User: The target is archaeal 50S ribosomal protein L35ae.

Target sequence: MKGRIQAFRQSRRVSNPRYAVVKPSIEGNYIGRKVVYTTLTGKKIAGKVRKNHGNALLVCFSHGLPGLALGSDVEFMPSSKAK

Starting binder: GKLVTVKAVFKAGGKTYPVEVVLDAEDEEFINNLFVEMLDEIDEQVKDEEALERLDEQIFGVVDEAEEKKKEEGLSAEQVAELVEEISEEIANG

Co-folded model of the target and the binder:
């Protein structure tokens, strides 16, 4: 399932911001869901949905995303810890 | 998979937030999983957004340094777990 990075969280002079606002392509409950951004070279950067952010989601990534990630797709991973 | 327990201690607003996560040592995504699980633990313990932001920054620092050392020295997942705990304590006490 895909989403799109709409914005980076406002921060002062951070060249690689770690928080991004992500709009999911399908509405639903994604809180706590793992999200993966794949760079142009295939490197993966994992993140986790922290909370809702308006109609979108606030996602915290393990590394700062490059600026060109803005407007790019990300993948929402299936729940791997089903009970 | 081989399981590794990673412990850390974070501090914000005079409060101490211990974190303990269990991860698959053989997962190539070990560092990414460590980060995500630590955020999940903090999100469960902390509701104040200002405190959360400071704790997130500590997690960023700990994970970044542990990952850098892992690459430089070829550390195992168990060695990374020990390093994460040590770094978190240094940051929390500094």
């Amino acid at each position: 399932m895909k989403g799109r990075i709409q914005a980076f969280r406002q921060s002062r002079r951070v060249s690689n911001p770690r928080y991004a606002v992500v709009k999911p392509s399908i509405e639903g409950n994604y809180i706590g869901r793992k999200v993966v951004y794949t760079t142009l070279t295939g490197k993966k950067i994992a993140g986790k949905v922290r909370k809702n952010h308006g109609n979108a989601l606030l996602v915290c990534f393990s590394h700062g995303l490059p600026g060109l990630a803005l407007g790019s797709d990300v993948e929402f991973m299936p729940s791997s810890k089903a009970k | 998979g081989k399981l590794v327990t990673v412990k850390a201690v974070f501090k914000a607003g005079g409060k101490t937030y211990p974190v303990e996560v269990v991860l698959d040592a053989e997962d190539e995504e070990f560092i990414n999983n460590l980060f995500v699980e630590m955020l999940d633990e903090i999100d469960e313990q902390v509701k104040d957004e200002e405190a959360l932001e400071r704790l997130d920054e500590q997690i960023f620092g700990v994970v970044d340094e542990a990952e850098e050392k892992k690459k430089e020295e070829g550390l195992s997942a168990e060695q990374v777990a020990e390093l994460v705990e040590e770094i978190s304590e240094e940051i929390a006490n500094g």

All structures and effects discussed here are model predictions, untested by experiment.

What does the binder mutation pair Asn32→Arg + Val36→Tyr do?

Advisor: Asn32 rests on target Ala46 and hydrogen-bonds to Ser62, while Val36 grazes target Ala46 and Gly47. Predicted binding is much weaker, so the starting design remains the template. No reliable pose emerges; the larger side chains may crowd this face of helix 1 as it stands.

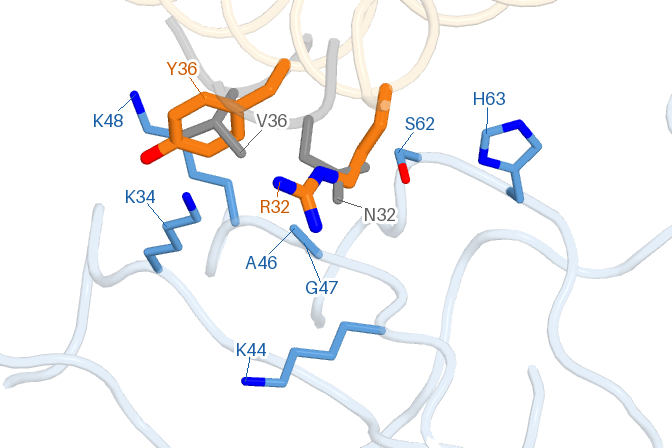
Asn32→Arg + Val36→Tyr, with old side chains gray, new ones orange, and target residues including Ala46, Gly47 and Ser62 blue. The close-ups each come from a single predicted structure, whose polar contacts are dashed; the description keeps to bonds found in a majority of the models.

User: What about Asp56→Asn + Glu86→Lys?

Advisor: Asp56, in helix 2, hydrogen-bonds to target Tyr19 and forms a salt bridge with Arg50. Glu86, in helix 3, has no stable contact. The candidate is inferior by the score and is dropped. Its pose is uncertain, but losing the charge facing target Arg50 is a plausible cost.

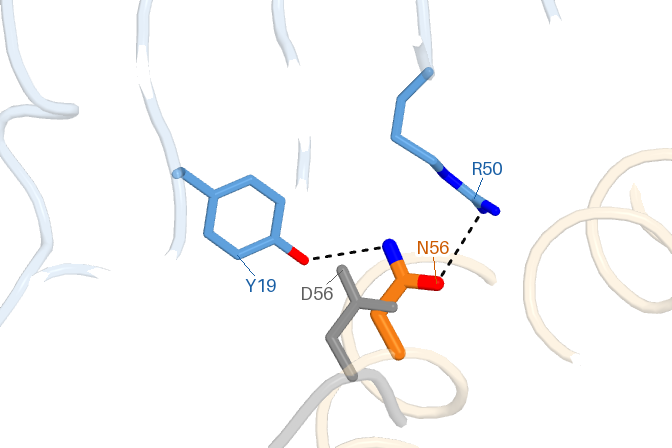
Asp56→Asn beside target Tyr19 and Arg50.

User: And Phe35→Asn + Val36→Tyr?

Advisor: Phe35 lies against target Cys60, Phe61 and Ser62, and Val36 skims target Ala46 and Gly47. Predicted binding is much stronger, and this becomes the template.

Asn35 hydrogen-bonds to the backbone of target Ser62, and Tyr36 covers target Lys34, Ala46 and Gly47. The binder shifts: its Glu29 pairs with target Lys43, its Leu52 meets target Arg50, its Asn32 trades target Ala46 and Ser62 for His63, and its Phe60 leaves target Tyr19. Alanine and glycine offer a shallow surface for a ring, and a smaller residue at binder position 35 may let tyrosine settle there.

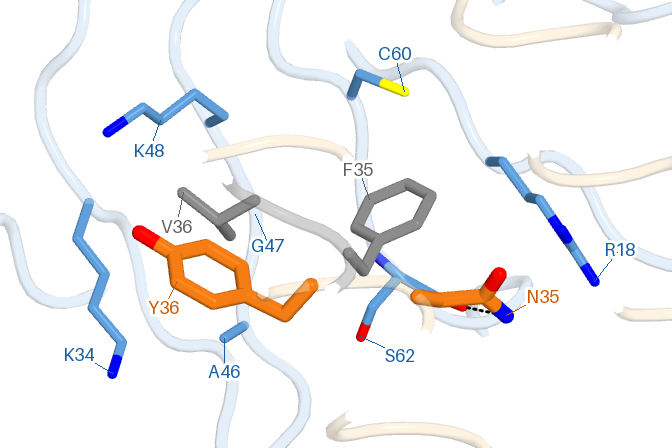
Phe35→Asn + Val36→Tyr with target Lys34, Ala46, Gly47 and Ser62.

User: How does Asn32→Asp + Tyr36→Val fare?

Advisor: Asn32 contacts target His63, and Tyr36 covers the target's Lys34, Ala46 and Gly47 patch. The pair is expected to reduce affinity sharply and is discarded. The binder cannot be placed reliably, perhaps because valine is too short to replace the ring.

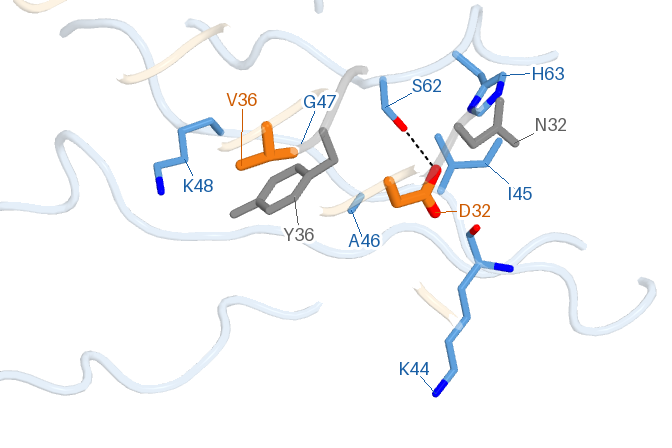
Asn32→Asp + Tyr36→Val near target Ala46, Gly47 and His63.

User: What happens with Tyr36→His + Asp56→Glu?

Advisor: Tyr36 occupies that same patch, while Asp56 engages target Tyr19, Arg50 and Cys60. This candidate is far inferior by the score, so the template stays. There is no dependable pose. Histidine's smaller, more polar ring or glutamate's extra length could each spoil the fit.

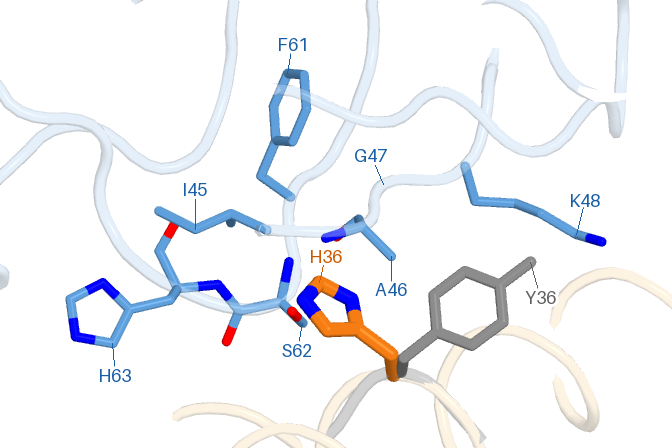
Tyr36→His laid onto the template's pose, near target Ala46, Gly47 and Lys48.

User: And Glu44→His + Leu52→His?

Advisor: Glu44, in helix 1, brushes target Lys81, and Leu52, in helix 2, leans on target Arg50. Predicted binding is weaker, and neither mutation is kept. His44 has no stable contact and His52 only grazes target Arg50. Poorer packing or the loss of an acid near this basic surface may be responsible.

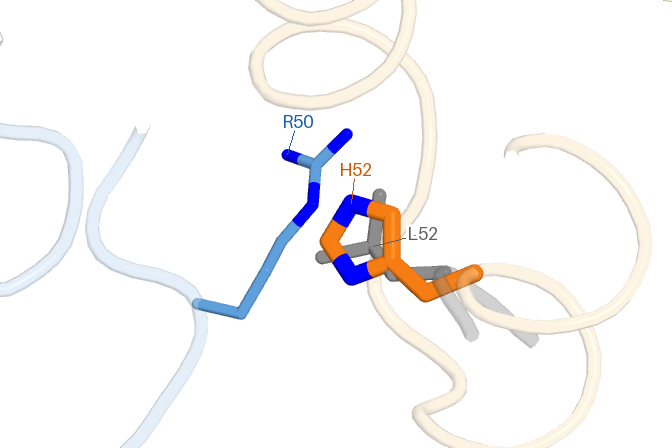
Leu52→His beside target Arg50.

User: What does Glu53→Asp + Phe60→Trp do?

Advisor: Glu53 forms a salt bridge with target Arg9, and Phe60 sits against target Arg18 and Cys60. These helix 2 mutations are expected to reduce affinity greatly and are dropped. The pose is unresolved; aspartate may fall short of its partner, or tryptophan may be too bulky.

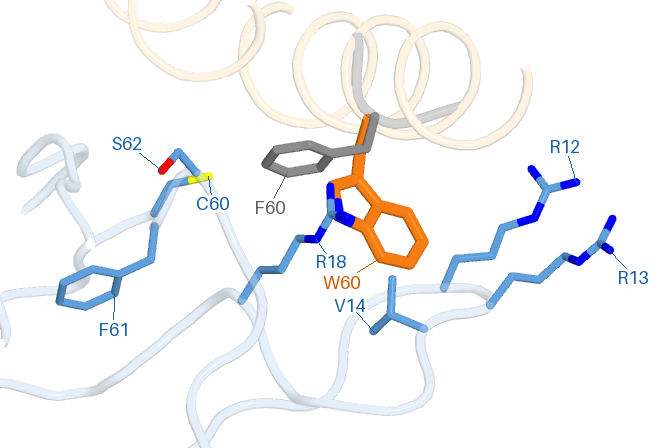
Phe60→Trp laid onto the template's pose, near target Arg18 and Cys60.

User: How about Ile42→Leu + Glu44→Met?

Advisor: Ile42 lightly touches target Arg50, as Glu44 does target Lys81. Predicted binding is essentially unchanged, and the template stays. Leu42 keeps its glancing contact and Met44 makes no lasting one, suggesting that neither position contributes much here.

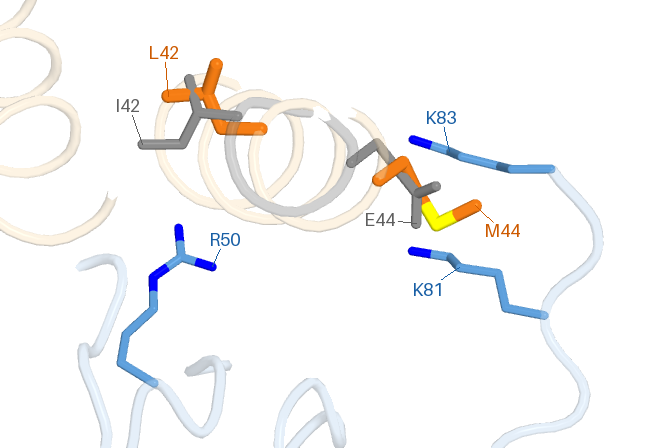
Ile42→Leu + Glu44→Met with target Arg50, Lys81 and Lys83.

User: And Asn32→Glu + Tyr36→Val?

Advisor: Asn32 meets target His63, and Tyr36 spans target Lys34, Ala46 and Gly47. By the score this is far inferior, and it is set aside. No trustworthy pose results. Losing the ring is again a likely cause, although the added acid may contribute.

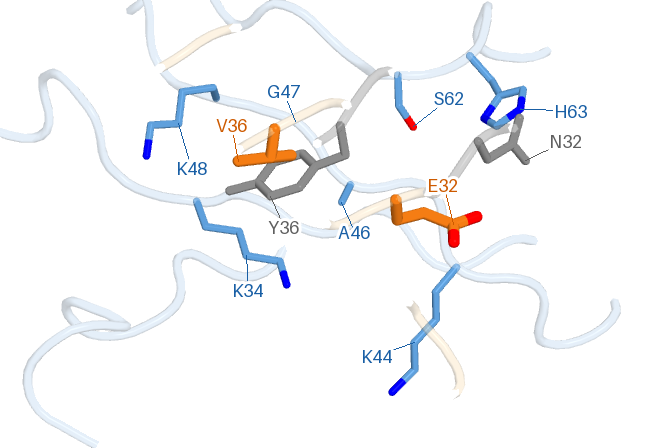
Asn32→Glu + Tyr36→Val near target Lys34, Ala46 and His63.

User: What comes of Asn35→Trp + Glu57→Ala?

Advisor: Asn35 hydrogen-bonds to the backbone of target Ser62, while Glu57, in helix 2, just reaches target Arg12. Predicted binding is much weaker, so the template holds. The binder's placement is uncertain, but tryptophan probably forfeits that bond and crowds the neighbouring binder Tyr36.

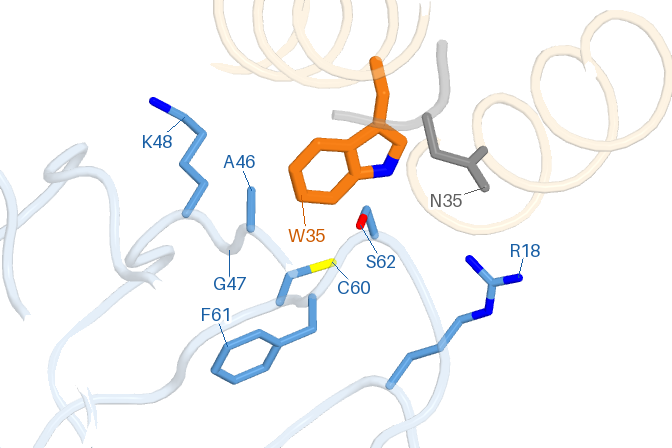
Asn35→Trp near target Cys60, Phe61 and Ser62.

User: What about Glu29→Phe + Tyr36→Val?

Advisor: Glu29, in a loop, forms a salt bridge with target Lys43, and Tyr36 covers the patch around target Ala46. The pair is expected to reduce affinity markedly and is not kept. With no reliable pose, the loss of the charge pair and that of the ring both remain possible causes.

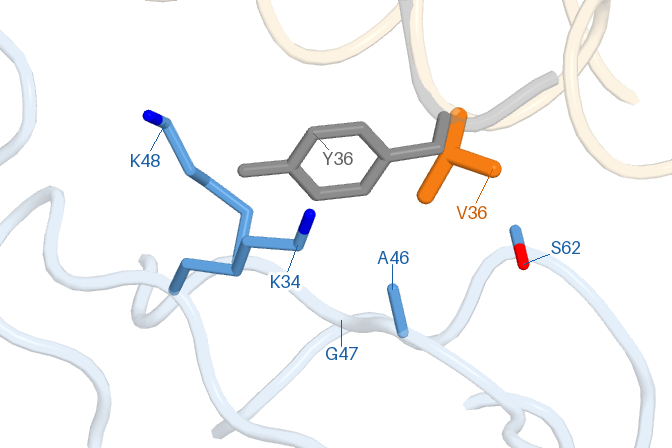
Tyr36→Val laid onto the template's pose, near target Lys34, Ala46 and Gly47.

User: And Tyr36→Arg + Asp40→Trp?

Advisor: Tyr36 lies on its patch, and Asp40, one helical turn along, forms a salt bridge with target Lys48. Predicted binding is far weaker, leaving the template in place. No clear pose forms. Adding a positive charge and removing a negative one near target Lys34 and Lys48 is probably unfavorable.

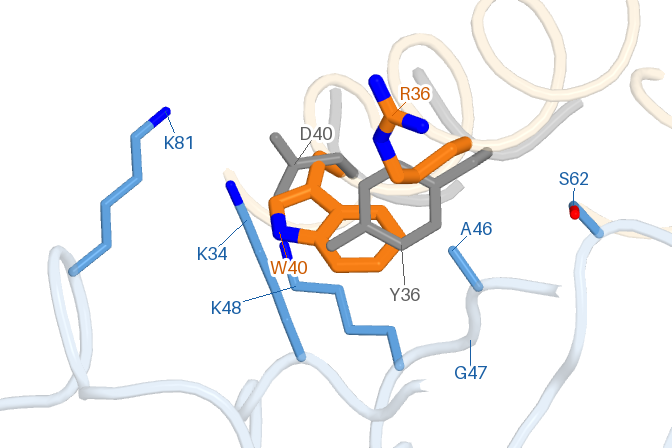
Tyr36→Arg + Asp40→Trp with target Lys34, Lys48 and Lys81.

User: How does Asn32→Arg + Glu57→His fare?

Advisor: Asn32 rests on target His63, and Glu57 grazes target Arg12. The candidate is superior by the score and becomes the template.

Arg32 reaches target Ile45 as well as His63, while His57 brushes target Tyr19. Binder Leu39 gains packing against target Ser62, as does binder Asp56 against target Tyr19. Arginine's reach may help, though its effect is not isolated. It fares badly alongside Tyr36 when the binder still has Phe35, so its value may depend on its neighbours.

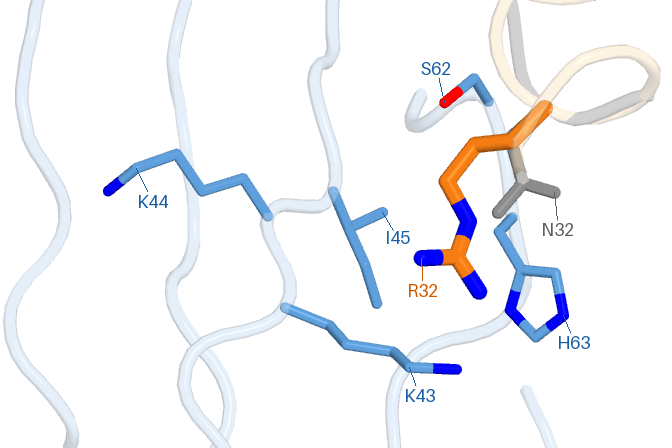
Asn32→Arg near target Lys44, Ile45 and His63.

User: What does Met38→Leu + Gly61→Lys do?

Advisor: Neither Met38, in helix 1, nor Gly61, in helix 2, has a stable target contact. The pair is expected to enhance affinity and joins the template. The new residues also lack stable contacts, and binder Ile42 loses its contact with target Arg50, so the interface does not explain the gain. Replacing a flexible glycine might steady helix 2.

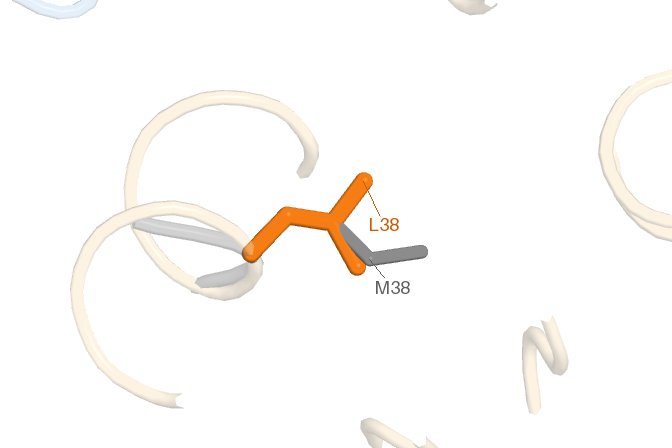
Met38→Leu, with no target residue close enough to draw.

User: And Ala51→Glu + Glu72→Lys?

Advisor: Both sit in helix 2 without lasting target contacts. The candidate is about level by the score, and the template stays. Neither new side chain engages the target, which may be why the charge changes are tolerated.

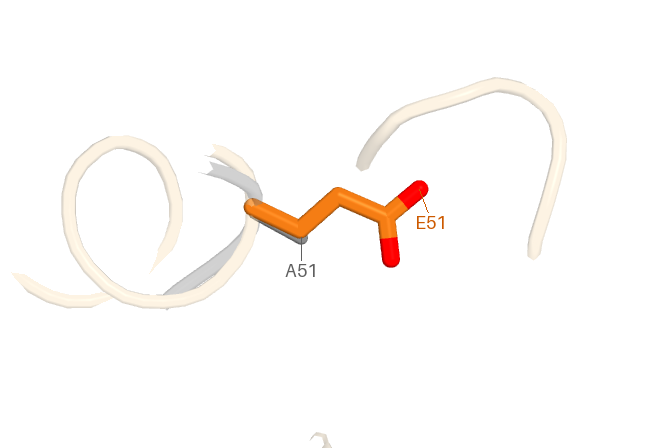
Ala51→Glu, with no target residue near enough to show.

User: What about Arg32→Asp + Leu39→Met?

Advisor: Arg32 lies against target Ile45 and His63 and hydrogen-bonds to the Lys44 backbone. Leu39 contacts target Cys60 and Ser62 and makes a backbone hydrogen bond to Arg50. Predicted binding is weaker, so both mutations are dropped.

Asp32 keeps target His63 and gains a salt bridge to Lys43, but loses Ile45 and Lys44. Met39 adds target Phe61, while binder Asp56 stops packing against target Tyr19. The new contacts apparently do not make up for those lost.

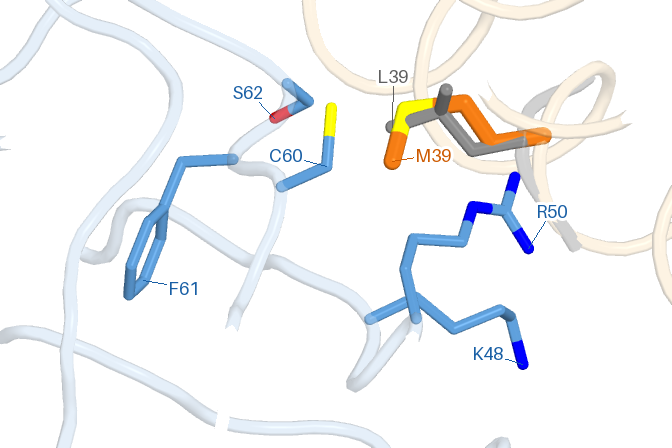
Leu39→Met with target Arg50, Cys60, Phe61 and Ser62.

User: Which design is best overall?

Advisor: The one carrying Asn32→Arg + Phe35→Asn + Val36→Tyr + Met38→Leu + Glu57→His + Gly61→Lys. Its predicted binding is much stronger than the starting design's, and its interface is modelled with confidence.

Final binder: GKLVTVKAVFKAGGKTYPVEVVLDAEDEEFIRNLNYELLDEIDEQVKDEEALERLDHQIFKVVDEAEEKKKEEGLSAEQVAELVEEISEEIANG

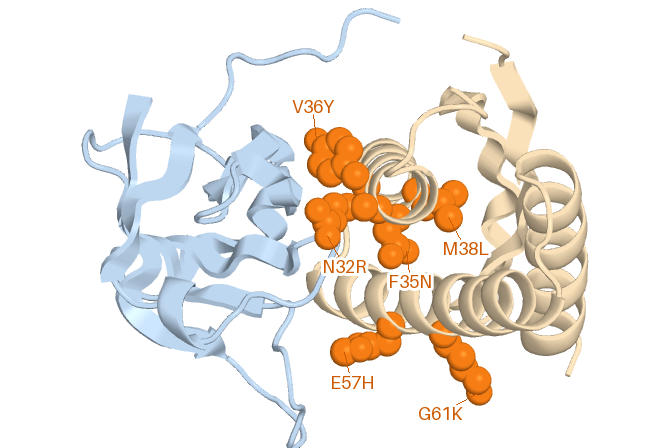
The final complex, with the target pale blue, the binder pale orange and the mutated side chains as orange spheres.

User: What does this target want from a binder?

Advisor: On binder helix 1, the predictions favor tyrosine at 36 over target Lys34, Ala46 and Gly47, beside a small polar residue at 35 that bonds to the target's Ser62 backbone. They also favor a long arginine at 32 reaching target Ile45 and His63, and retain leucine at 39 and, on helix 2, phenylalanine at 60 against target Cys60.

Around these, they favor binder acids facing the target's basic residues: Asp40 to Lys48 and Lys81, Asp43 and Asp56 to Arg50, Glu53 to Arg9, and Asp64 to Arg18. Binder Leu52 adds packing against target Arg50.

They disfavor replacing binder Tyr36, a bulky ring beside it at 35, an acid at 32, and disturbing Asp40, Leu52, Glu53, Asp56 or Phe60. Because every candidate pairs two mutations, each of these preferences is an inference.